# Nanobody mutations against a STY0301 family protein

The target was a STY0301 family protein: MKTFLFCAFLLALSTGCAAMQPIDCPATLAVTSAASPPGDWQVVTPTGTRSLDRVGFYSGPPSEQVSLAPDSTVEGGGKSLDVWTFSPSTDEPLWVACFYVGTTLFIAKPMPHGMKRCSVNYATTRSGSRLRLAEAHCQ

The starting nanobody, numbered sequentially along the chain: QVQLVESGGGLVQPRGSLRLSCAASGFISNIDTVSWYRQAPGKEREMVSTIIIRRDTTNYSDSVKGRFTISRDNAKNTVYLHMNSLKPEDTAVYYCNAYYRGYGPWGQGTQVTVSS

Folding the sequences together gives this model.
């Protein structure tokens, strides 16, 4: 009796918590660039590893350009937190997009269905400019 | 690169109207989304209205739906927030934001005060 109640109680606790999922944007991206310069100009391609800079979300593929602005932003203490809340009634696929320093290229993929809330935290200057991504999570 | 200037704020009576303007210095067609946010003292900055530029699709928070209208004038490179039936709880600094690839510069904001 006591052993089964204890196990059932532990199982109920372990199954009742929603897990925070870190956003799995790669910390670096190898980038190659090409150009067709005129005349005798030469292409000089910088070495191409770029650090993760920002995270954003789209409704549908990013080629449709439906990027989702945060519903709210909290600033203070050298941090900036962007928050998205998503309607539970939508079946529209959400996409996460990962943006990198010094390039306009970015990567994106569909998110699992049923994501309700994402938050992205940045370290900031005193004036509020973003210095680096600190954390990004969804649930 | 887009710079944004908000204008049109002021003091207004309850049930009054205001039109806010967000003038952009760059080509607004390169922006994914333009949104109006507001921030009352001690509160987080919250979105009240948004327009998806490519689709010309608008959305509103529940607190302003039916009272506020977002629109744009491409010839003037300007987005508007038409605010009707204003309430004291609409008192805040209003910001426009041009959102593009996970980045959105802010304007300096314009104060709206609705007397109680």
């Amino acid at each position: 009796m006591k052993t089964f109640l204890f196990c059932a109680f532990l199982l109920a606790l372990s199954t009742g918590c929603a897990a925070m999922q870190p956003i799995d944007c790669p910390a670096t991206l190898a980038v190659t660039s090409a150009a067709s310069p005129p005349g005798d100009w030469q292409v000089v391609t910088p070495t191409g590893t770029r650090s993760l800079d920002r995270v954003g979300f789209y409704s549908g593929p990013p080629s449709e350009q439906v990027s989702l602005a945060p519903d709210s932003t909290v600033e203070g203490g050298g941090k900036s937190l962007d928050v998205w809340t998503f309607s539970p009634s939508t079946d529209e696929p959400l996409w996460v997009a990962c943006f990198y320093v010094g390039t306009t290229l970015f990567i994106a993929k569909p998110m699992p269905h049923g994501m309700k809330r994402c938050s992205v935290n940045y370290a900031t200057t005193r004036s509020g400019s973003r210095l680096r991504l600190a954390e990004a999570h969804c649930q | 690169q887009v710079q944004l200037v908000e204008s049109g704020g002021g003091l207004v009576q309850p049930r009054g109207s205001l039109r806010l303007s967000c003038a952009a210095s760059g080509f607004i067609s390169n922006i994914d989304t333009v949104s109006w946010y507001r921030q009352a003292p001690g509160k987080e900055r919250e979105m009240v209205s948004t327009i998806i530029i490519r689709r010309d699709t608008t959305n509103y928070s529940d607190s302003v739906k039916g009272r506020f209208t977002i629109s744009r004038d491409n010839a003037k490179n300007t987005v508007y927030l038409h605010m009707n039936s204003l309430k004291p709880e609409d008192t805040a600094v209003y910001y426009c934001n041009a959102y593009y690839r996970g980045y959105g510069p802010w304007g300096q904001g314009t104060q709206v005060t609705v007397s109680s």

The structures and outcomes described here were all computed, and nobody measured binding.

## 1. Arg54Leu and Tyr99Leu

The first candidate mutated the binder with Arg54Leu in CDR2 and Tyr99Leu in CDR3, and predicted binding was essentially unchanged. Leu54 still packed on target Gln65 but could not replace the arginine's hydrogen bonds to that residue and the Ser63 backbone. Tyr99 had lain along the target loop from Ser67 to Pro70, whereas leucine covered only Ser67 and Ala69.

Elsewhere, binder Arg101 lost contact with target Phe99 and Thr104, while binder Asp32 gained hydrogen bonds to target Tyr58 and Gln65. Gains and losses may have cancelled. The starting design remained the running best.

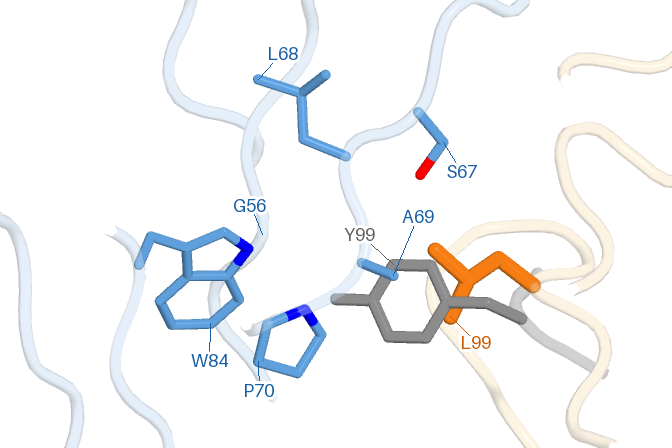
Tyr99Leu, with the old side chain in gray, the new one in orange, and target residues including Ser67, Leu68, Ala69 and Pro70 in blue. Only one of the repeated predictions is pictured each time, with dashes for its possible hydrogen bonds; some don't hold up in repeat predictions, and the text doesn't count them.

## 2. Arg101Phe

Arg101Phe, in CDR3, ranked worse and was dropped. The arginine had packed on target Phe99 and hydrogen-bonded to the Thr104 backbone, while its own backbone bonded to target Arg54. The mutant had no reliable pose, but a rigid ring may fit poorly where a flexible chain had lain.

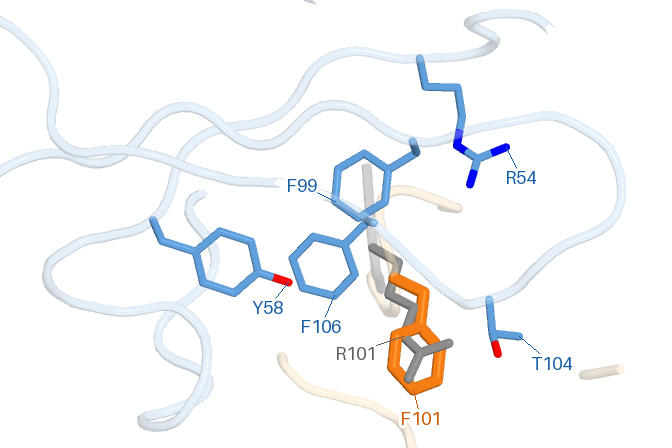
Arg101Phe near target Arg54, Phe99 and Thr104.

## 3. Asp32Asn and Arg101Met

With Asp32Asn in CDR1 and Arg101Met, computed binding went down. Binder Asp32 had packed against and hydrogen-bonded to target Ser67. Asparagine keeps its shape without the charge, and methionine keeps much of arginine's flexibility without the polar tip. The complex was too uncertain to show which mattered, and neither mutation was kept.

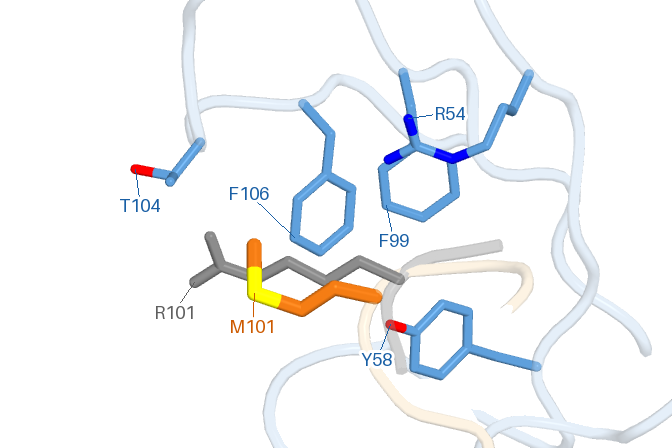
Arg101Met near target Arg54, Phe99, Thr104 and Phe106.

## 4. Arg54Asn and Arg101Tyr

Arg54Asn together with Arg101Tyr ranked far worse, and no dependable pose emerged. Asparagine may be too short to reach target Ser63 and Gln65 as binder Arg54 had, and tyrosine again put a ring beside target Phe99. That echoes candidate 2, although the loss cannot be assigned to either mutation here.

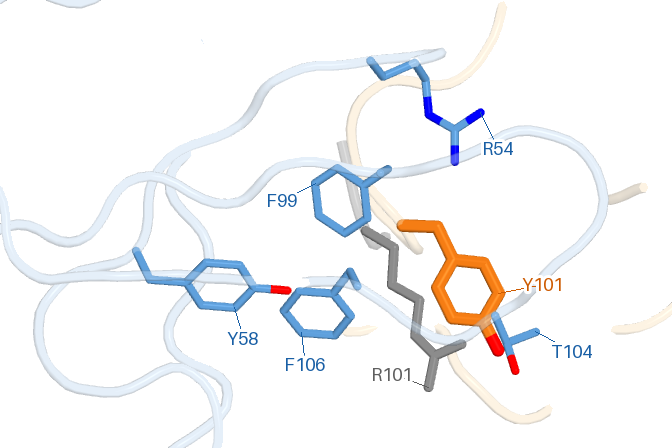
Arg101Tyr beside target Phe99, Thr104 and Phe106.

## 5. Tyr99Gln and Tyr103Gln

The CDR3 pair Tyr99Gln and Tyr103Gln was predicted to bind much worse. Binder Tyr99 had covered target Ser67 to Pro70, and Tyr103 had packed on target Arg54. Replacing both rings with flexible amides plausibly removed too much packing surface, though the candidate could not be placed well enough to check. The starting design stayed ahead.

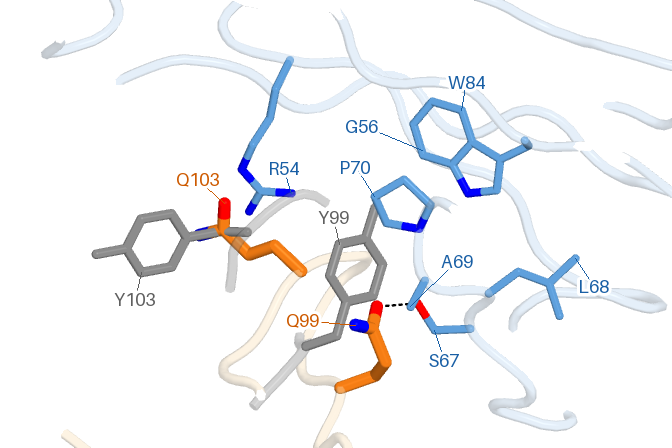
Tyr99Gln and Tyr103Gln with target Arg54 and the loop from Ser67 to Pro70.

## 6. Asp32Gly and Tyr99Leu

Combining Asp32Gly with Tyr99Leu greatly reduced predicted binding and left the pose unresolved. Both original side chains had touched target Ser67. Leu99 had been tolerated in candidate 1, where binder Asp32 picked up new hydrogen bonds. Glycine has no side chain to do that, which is one possible explanation, although the two candidates also differed at binder position 54.

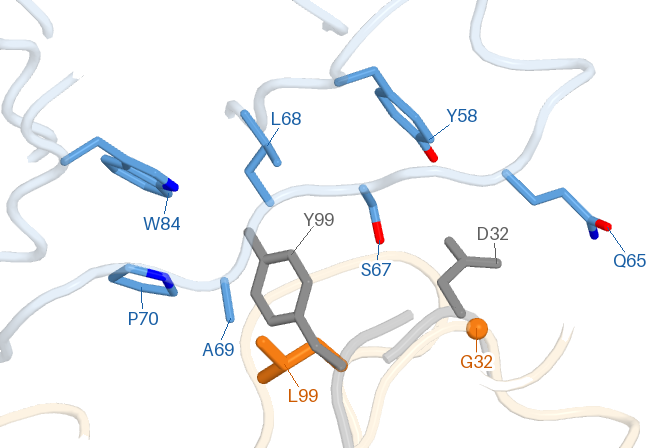
Asp32Gly and Tyr99Leu, laid onto the earlier design's pose, near target Tyr58, Gln65, Ser67 and Pro70.

## 7. Tyr99Phe

Tyr99Phe on its own was predicted to be harmful and was discarded. It removed only the hydroxyl from the ring lying along target Ser67 to Pro70. No hydrogen bond had been seen for that hydroxyl, and the mutant's placement was uncertain, so the contacts do not explain the drop.

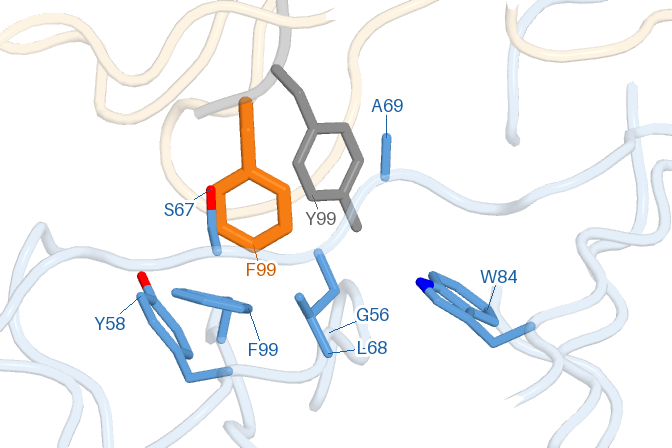
Tyr99Phe near target Ser67, Leu68, Ala69 and Trp84.

## 8. Gly102Ser

The CDR3 mutation Gly102Ser ranked worse, leaving the starting design as the running best. The glycine backbone had hydrogen-bonded to target Arg54. Without a trustworthy new pose, I can only suggest that a hydroxyl was poorly accommodated near the hydrophobic ring of target Phe99.

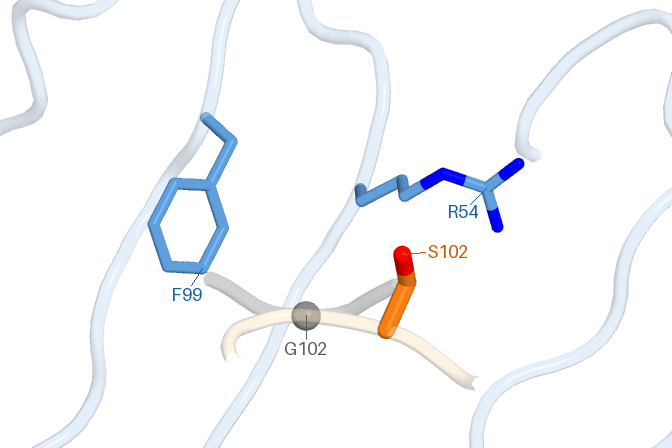
Gly102Ser between target Arg54 and Phe99.

## 9. Asp32Glu

Asp32Glu improved predicted binding and became the running best. Aspartate had contacted only target Ser67. Glutamate kept that hydrogen bond and packing, added a hydrogen bond to target Tyr58, and packed against Tyr58 and Gln65. The extra methylene probably let the same acidic group reach a partner on the nearby strand.

Elsewhere, binder Arg101 gained packing on target Phe106, and binder Arg54 lost its hydrogen bond to target Gln65.

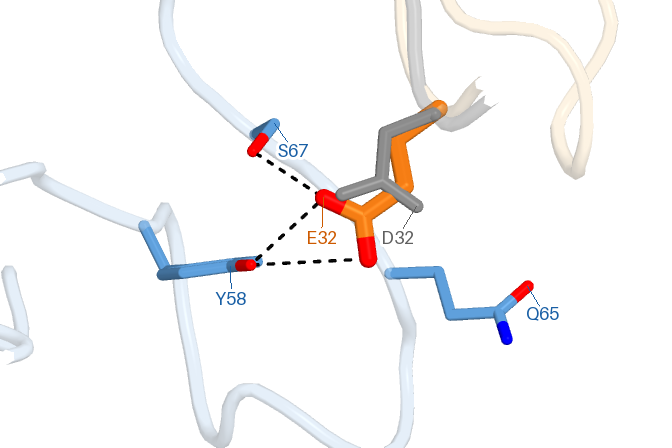
Asp32Glu with target Tyr58, Gln65 and Ser67.

## 10. Gly102Trp

Adding Gly102Trp to the Glu32 design sent computed binding sharply down. In the running best, the glycine only grazed target Arg54, Val55, Gly56, Phe99 and Arg130. Such light contact need not mean much spare room, and the indole was probably too large for the space. No convincing pose was found, and the glycine stayed.

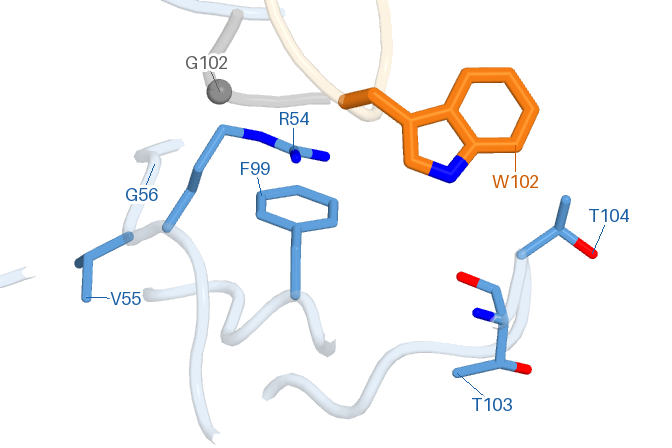
Gly102Trp, laid onto the earlier design's pose, near target Arg54, Val55, Gly56 and Phe99.

## 11. Arg101Asp

Arg101Asp was predicted to bind worse and was not kept. Aspartate retained the backbone hydrogen bond to target Arg54 and the packing on Phe99, but lost the arginine's contacts with Thr104 and Phe106. Binder Glu32 also stopped packing on target Tyr58, and binder Arg55 lost a salt bridge to target Glu92, though binder Arg54 regained its bond to target Gln65. Either the shorter chain or the reversed charge could have been responsible.

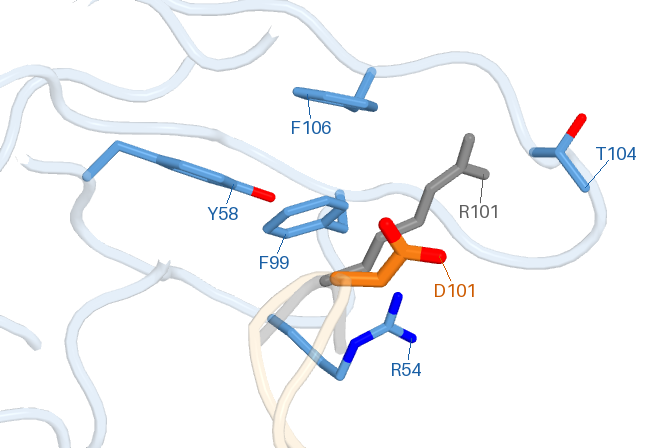
Arg101Asp with target Arg54, Phe99, Thr104 and Phe106.

## 12. Arg101Glu

With Arg101Glu, predicted binding was about the same, so the running best kept its arginine. Like aspartate, glutamate held on to target Arg54 and Phe99 while losing Thr104 and Phe106, and the salt bridge to target Glu92 again disappeared. This time binder Glu32 stayed packed on target Tyr58. A positive charge at 101 thus appeared dispensable, and aspartate's shortness became the likelier problem in candidate 11.

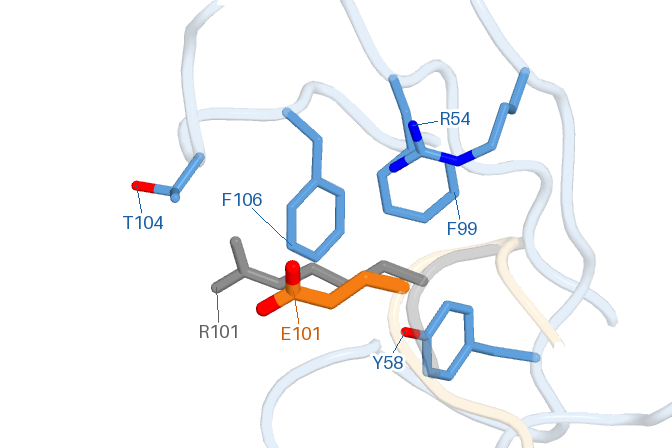
Arg101Glu alongside target Arg54, Phe99, Thr104 and Phe106.

## 13. Tyr99Gly and Arg101Met

Tyr99Gly paired with Arg101Met ranked far worse and gave no credible complex. Glycine removed the whole side chain that had covered target Ser67 to Pro70 and probably loosened CDR3, while methionine gave up the group that bonded to target Thr104. I suspect the missing ring, but this candidate did not isolate it.

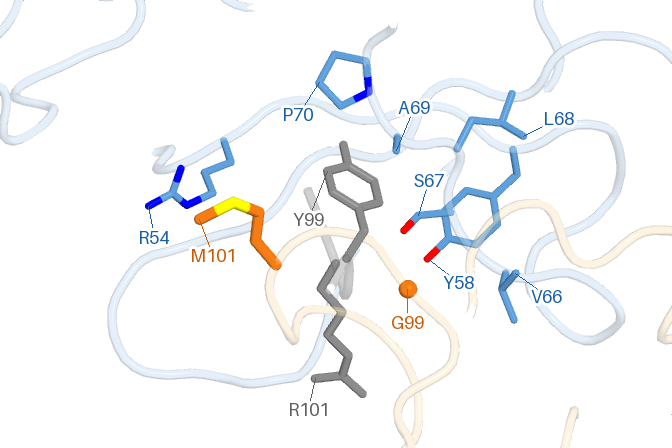
Tyr99Gly and Arg101Met near target Arg54, Tyr58 and the loop from Val66 to Pro70.

## 14. Glu32Asp and Arg101Met

Computed binding fell when the reversion Glu32Asp was combined with Arg101Met. Asp32 merely packed on target Ser67, losing the hydrogen bonds to Ser67 and Tyr58 and the packing on Tyr58 and Gln65. Met101 lost the hydrogen bond to target Thr104 but packed on Phe99, Thr104 and Phe106 and kept its backbone bond to Arg54. Together with candidate 9, this points toward the shorter acid as the likelier cause. The Glu32 design remained the running best.

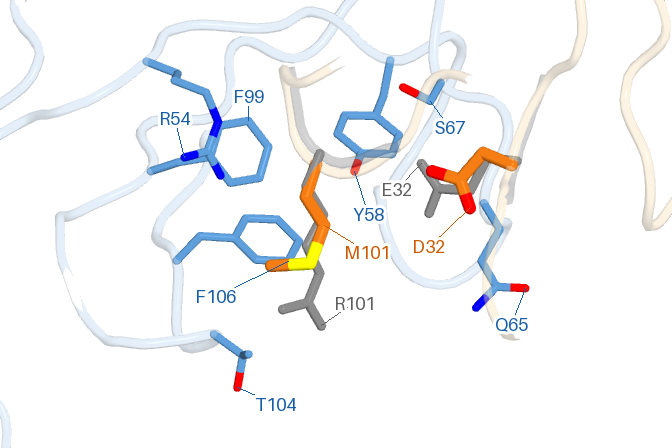
Glu32Asp and Arg101Met with target Tyr58, Gln65, Ser67, Phe99 and Phe106.

## 15. Gly102Ala and Tyr103Gln

Gly102Ala with Tyr103Gln was predicted to bind better, and both mutations joined Glu32 in the new running best. Alanine packed on target Phe99, which glycine had only brushed, and glutamine packed on target Arg54 as tyrosine had. The gain came even though binder Glu32 lost its hydrogen bond to target Ser67 and binder Arg55 lost its salt bridge to Glu92.

A methyl group may fill a small nonpolar gap that suited neither serine's hydroxyl nor tryptophan's bulk. Neither mutation was tried alone, however, so the credit belongs to the pair.

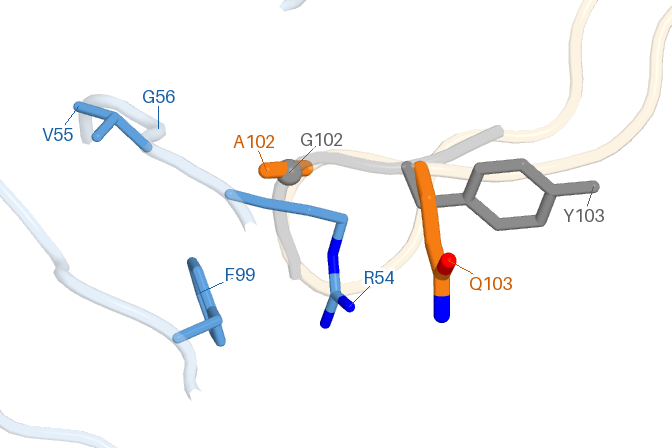
Gly102Ala and Tyr103Gln with target Arg54, Val55, Gly56 and Phe99.

## 16. Thr33Ser and Arg101Met

Thr33Ser in CDR1 plus Arg101Met was predicted to be harmless but no improvement, so neither was carried forward. Binder Thr33 had hydrogen-bonded to the backbone of target Ser67, whereas serine made only glancing contact with Ser67 and Ala69. Binder Glu32 recovered its own bond to Ser67, perhaps compensating.

Met101 kept the backbone bond to target Arg54 and packed on Phe99 and Thr104, without arginine's hydrogen bond to Thr104 or contact with Phe106. Its tolerance here suggests that the accompanying mutations mattered more in candidates 3, 13 and 14.

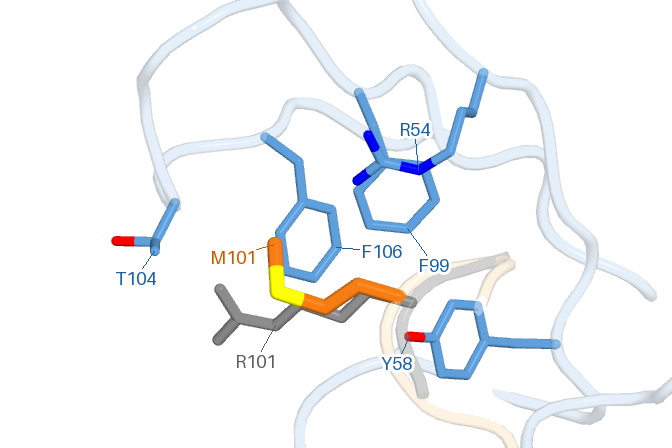
Arg101Met among target Arg54, Phe99, Thr104 and Phe106.

## 17. Glu32Ala and Arg101Asp

Predicted binding was greatly reduced by Glu32Ala with Arg101Asp, and the pair was dropped. The pose was unreliable, but alanine cannot make glutamate's hydrogen bond to target Tyr58 and is probably too short to pack on Tyr58 and Gln65. Aspartate at 101 had already ranked worse alone, so both mutations may have contributed.

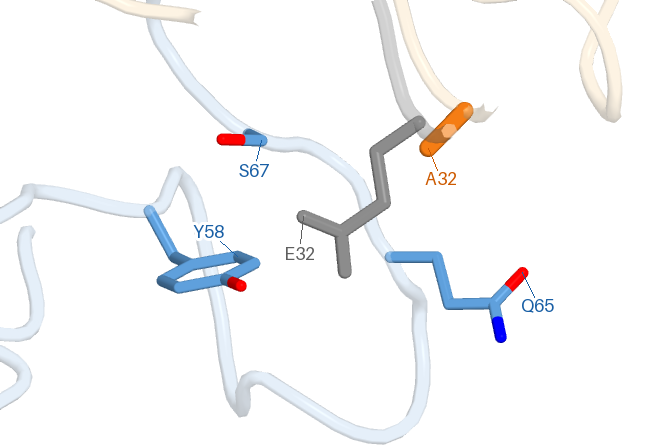
Glu32Ala, laid onto the earlier design's pose, near target Tyr58, Gln65 and Ser67.

## 18. Arg55Tyr

Arg55Tyr, in CDR2, ranked far worse, and the running best stood. Binder Arg55 had formed a salt bridge with Glu64, in a helical turn of the target, and packed on Val66. Tyrosine might pack on a valine but cannot supply the positive charge. Losing that pairing is a plausible cause, although the mutant could not be positioned with confidence.

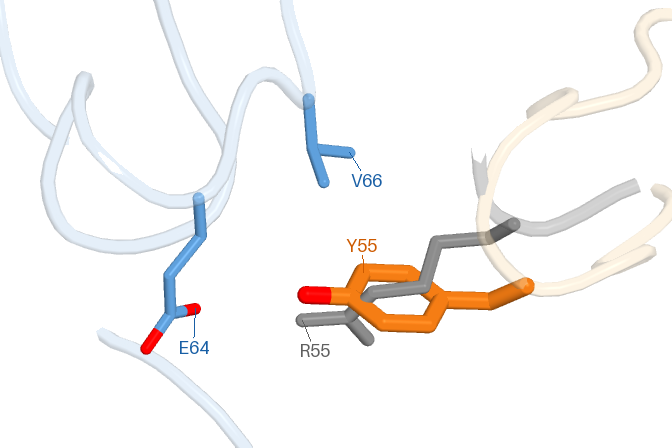
Arg55Tyr beside target Glu64 and Val66.

## The overall best and what the target wants

Candidate 15, carrying Asp32Glu, Gly102Ala and Tyr103Gln, was the overall best. It ranked far better than the start, with a moderately confident predicted interface.

Its sequence was: QVQLVESGGGLVQPRGSLRLSCAASGFISNIETVSWYRQAPGKEREMVSTIIIRRDTTNYSDSVKGRFTISRDNAKNTVYLHMNSLKPEDTAVYYCNAYYRAQGPWGQGTQVTVSS

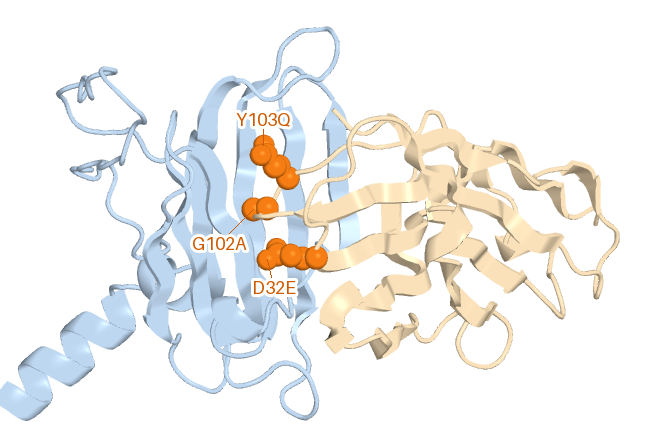
The whole final complex, with the target in pale blue, the binder in pale orange and the side chains that differ from the start as orange spheres.

The predictions favored glutamate at binder position 32, long enough to reach target Tyr58 while packing on Gln65 and Ser67. They also favored keeping binder Arg55 opposite target Glu64 and binder Tyr99 along target Ser67 to Pro70. Even phenylalanine at 99 ranked worse, and leucine held level only alongside Arg54Leu.

Near target Phe99 and Arg54, the preference was for a long, flexible side chain at binder position 101, with glutamate or methionine able to stand in for arginine in some candidates. Alanine at 102 and glutamine at 103 were favored as a pair. Binder Thr33 and Arg54 bonded to the target backbone, but each was replaced in a double mutant that held level.

Other contacts went untested. Binder Ile52 packed on target Val66, and the framework residues Tyr37, Glu44, Arg45 and Met47 held target Pro70 to Val74, partly through backbone-to-backbone hydrogen bonds.

On these predictions, the things to avoid are a shorter side chain at binder position 32, tyrosine at 55, loss of Tyr99, an aromatic ring or aspartate at 101, and serine or tryptophan at 102.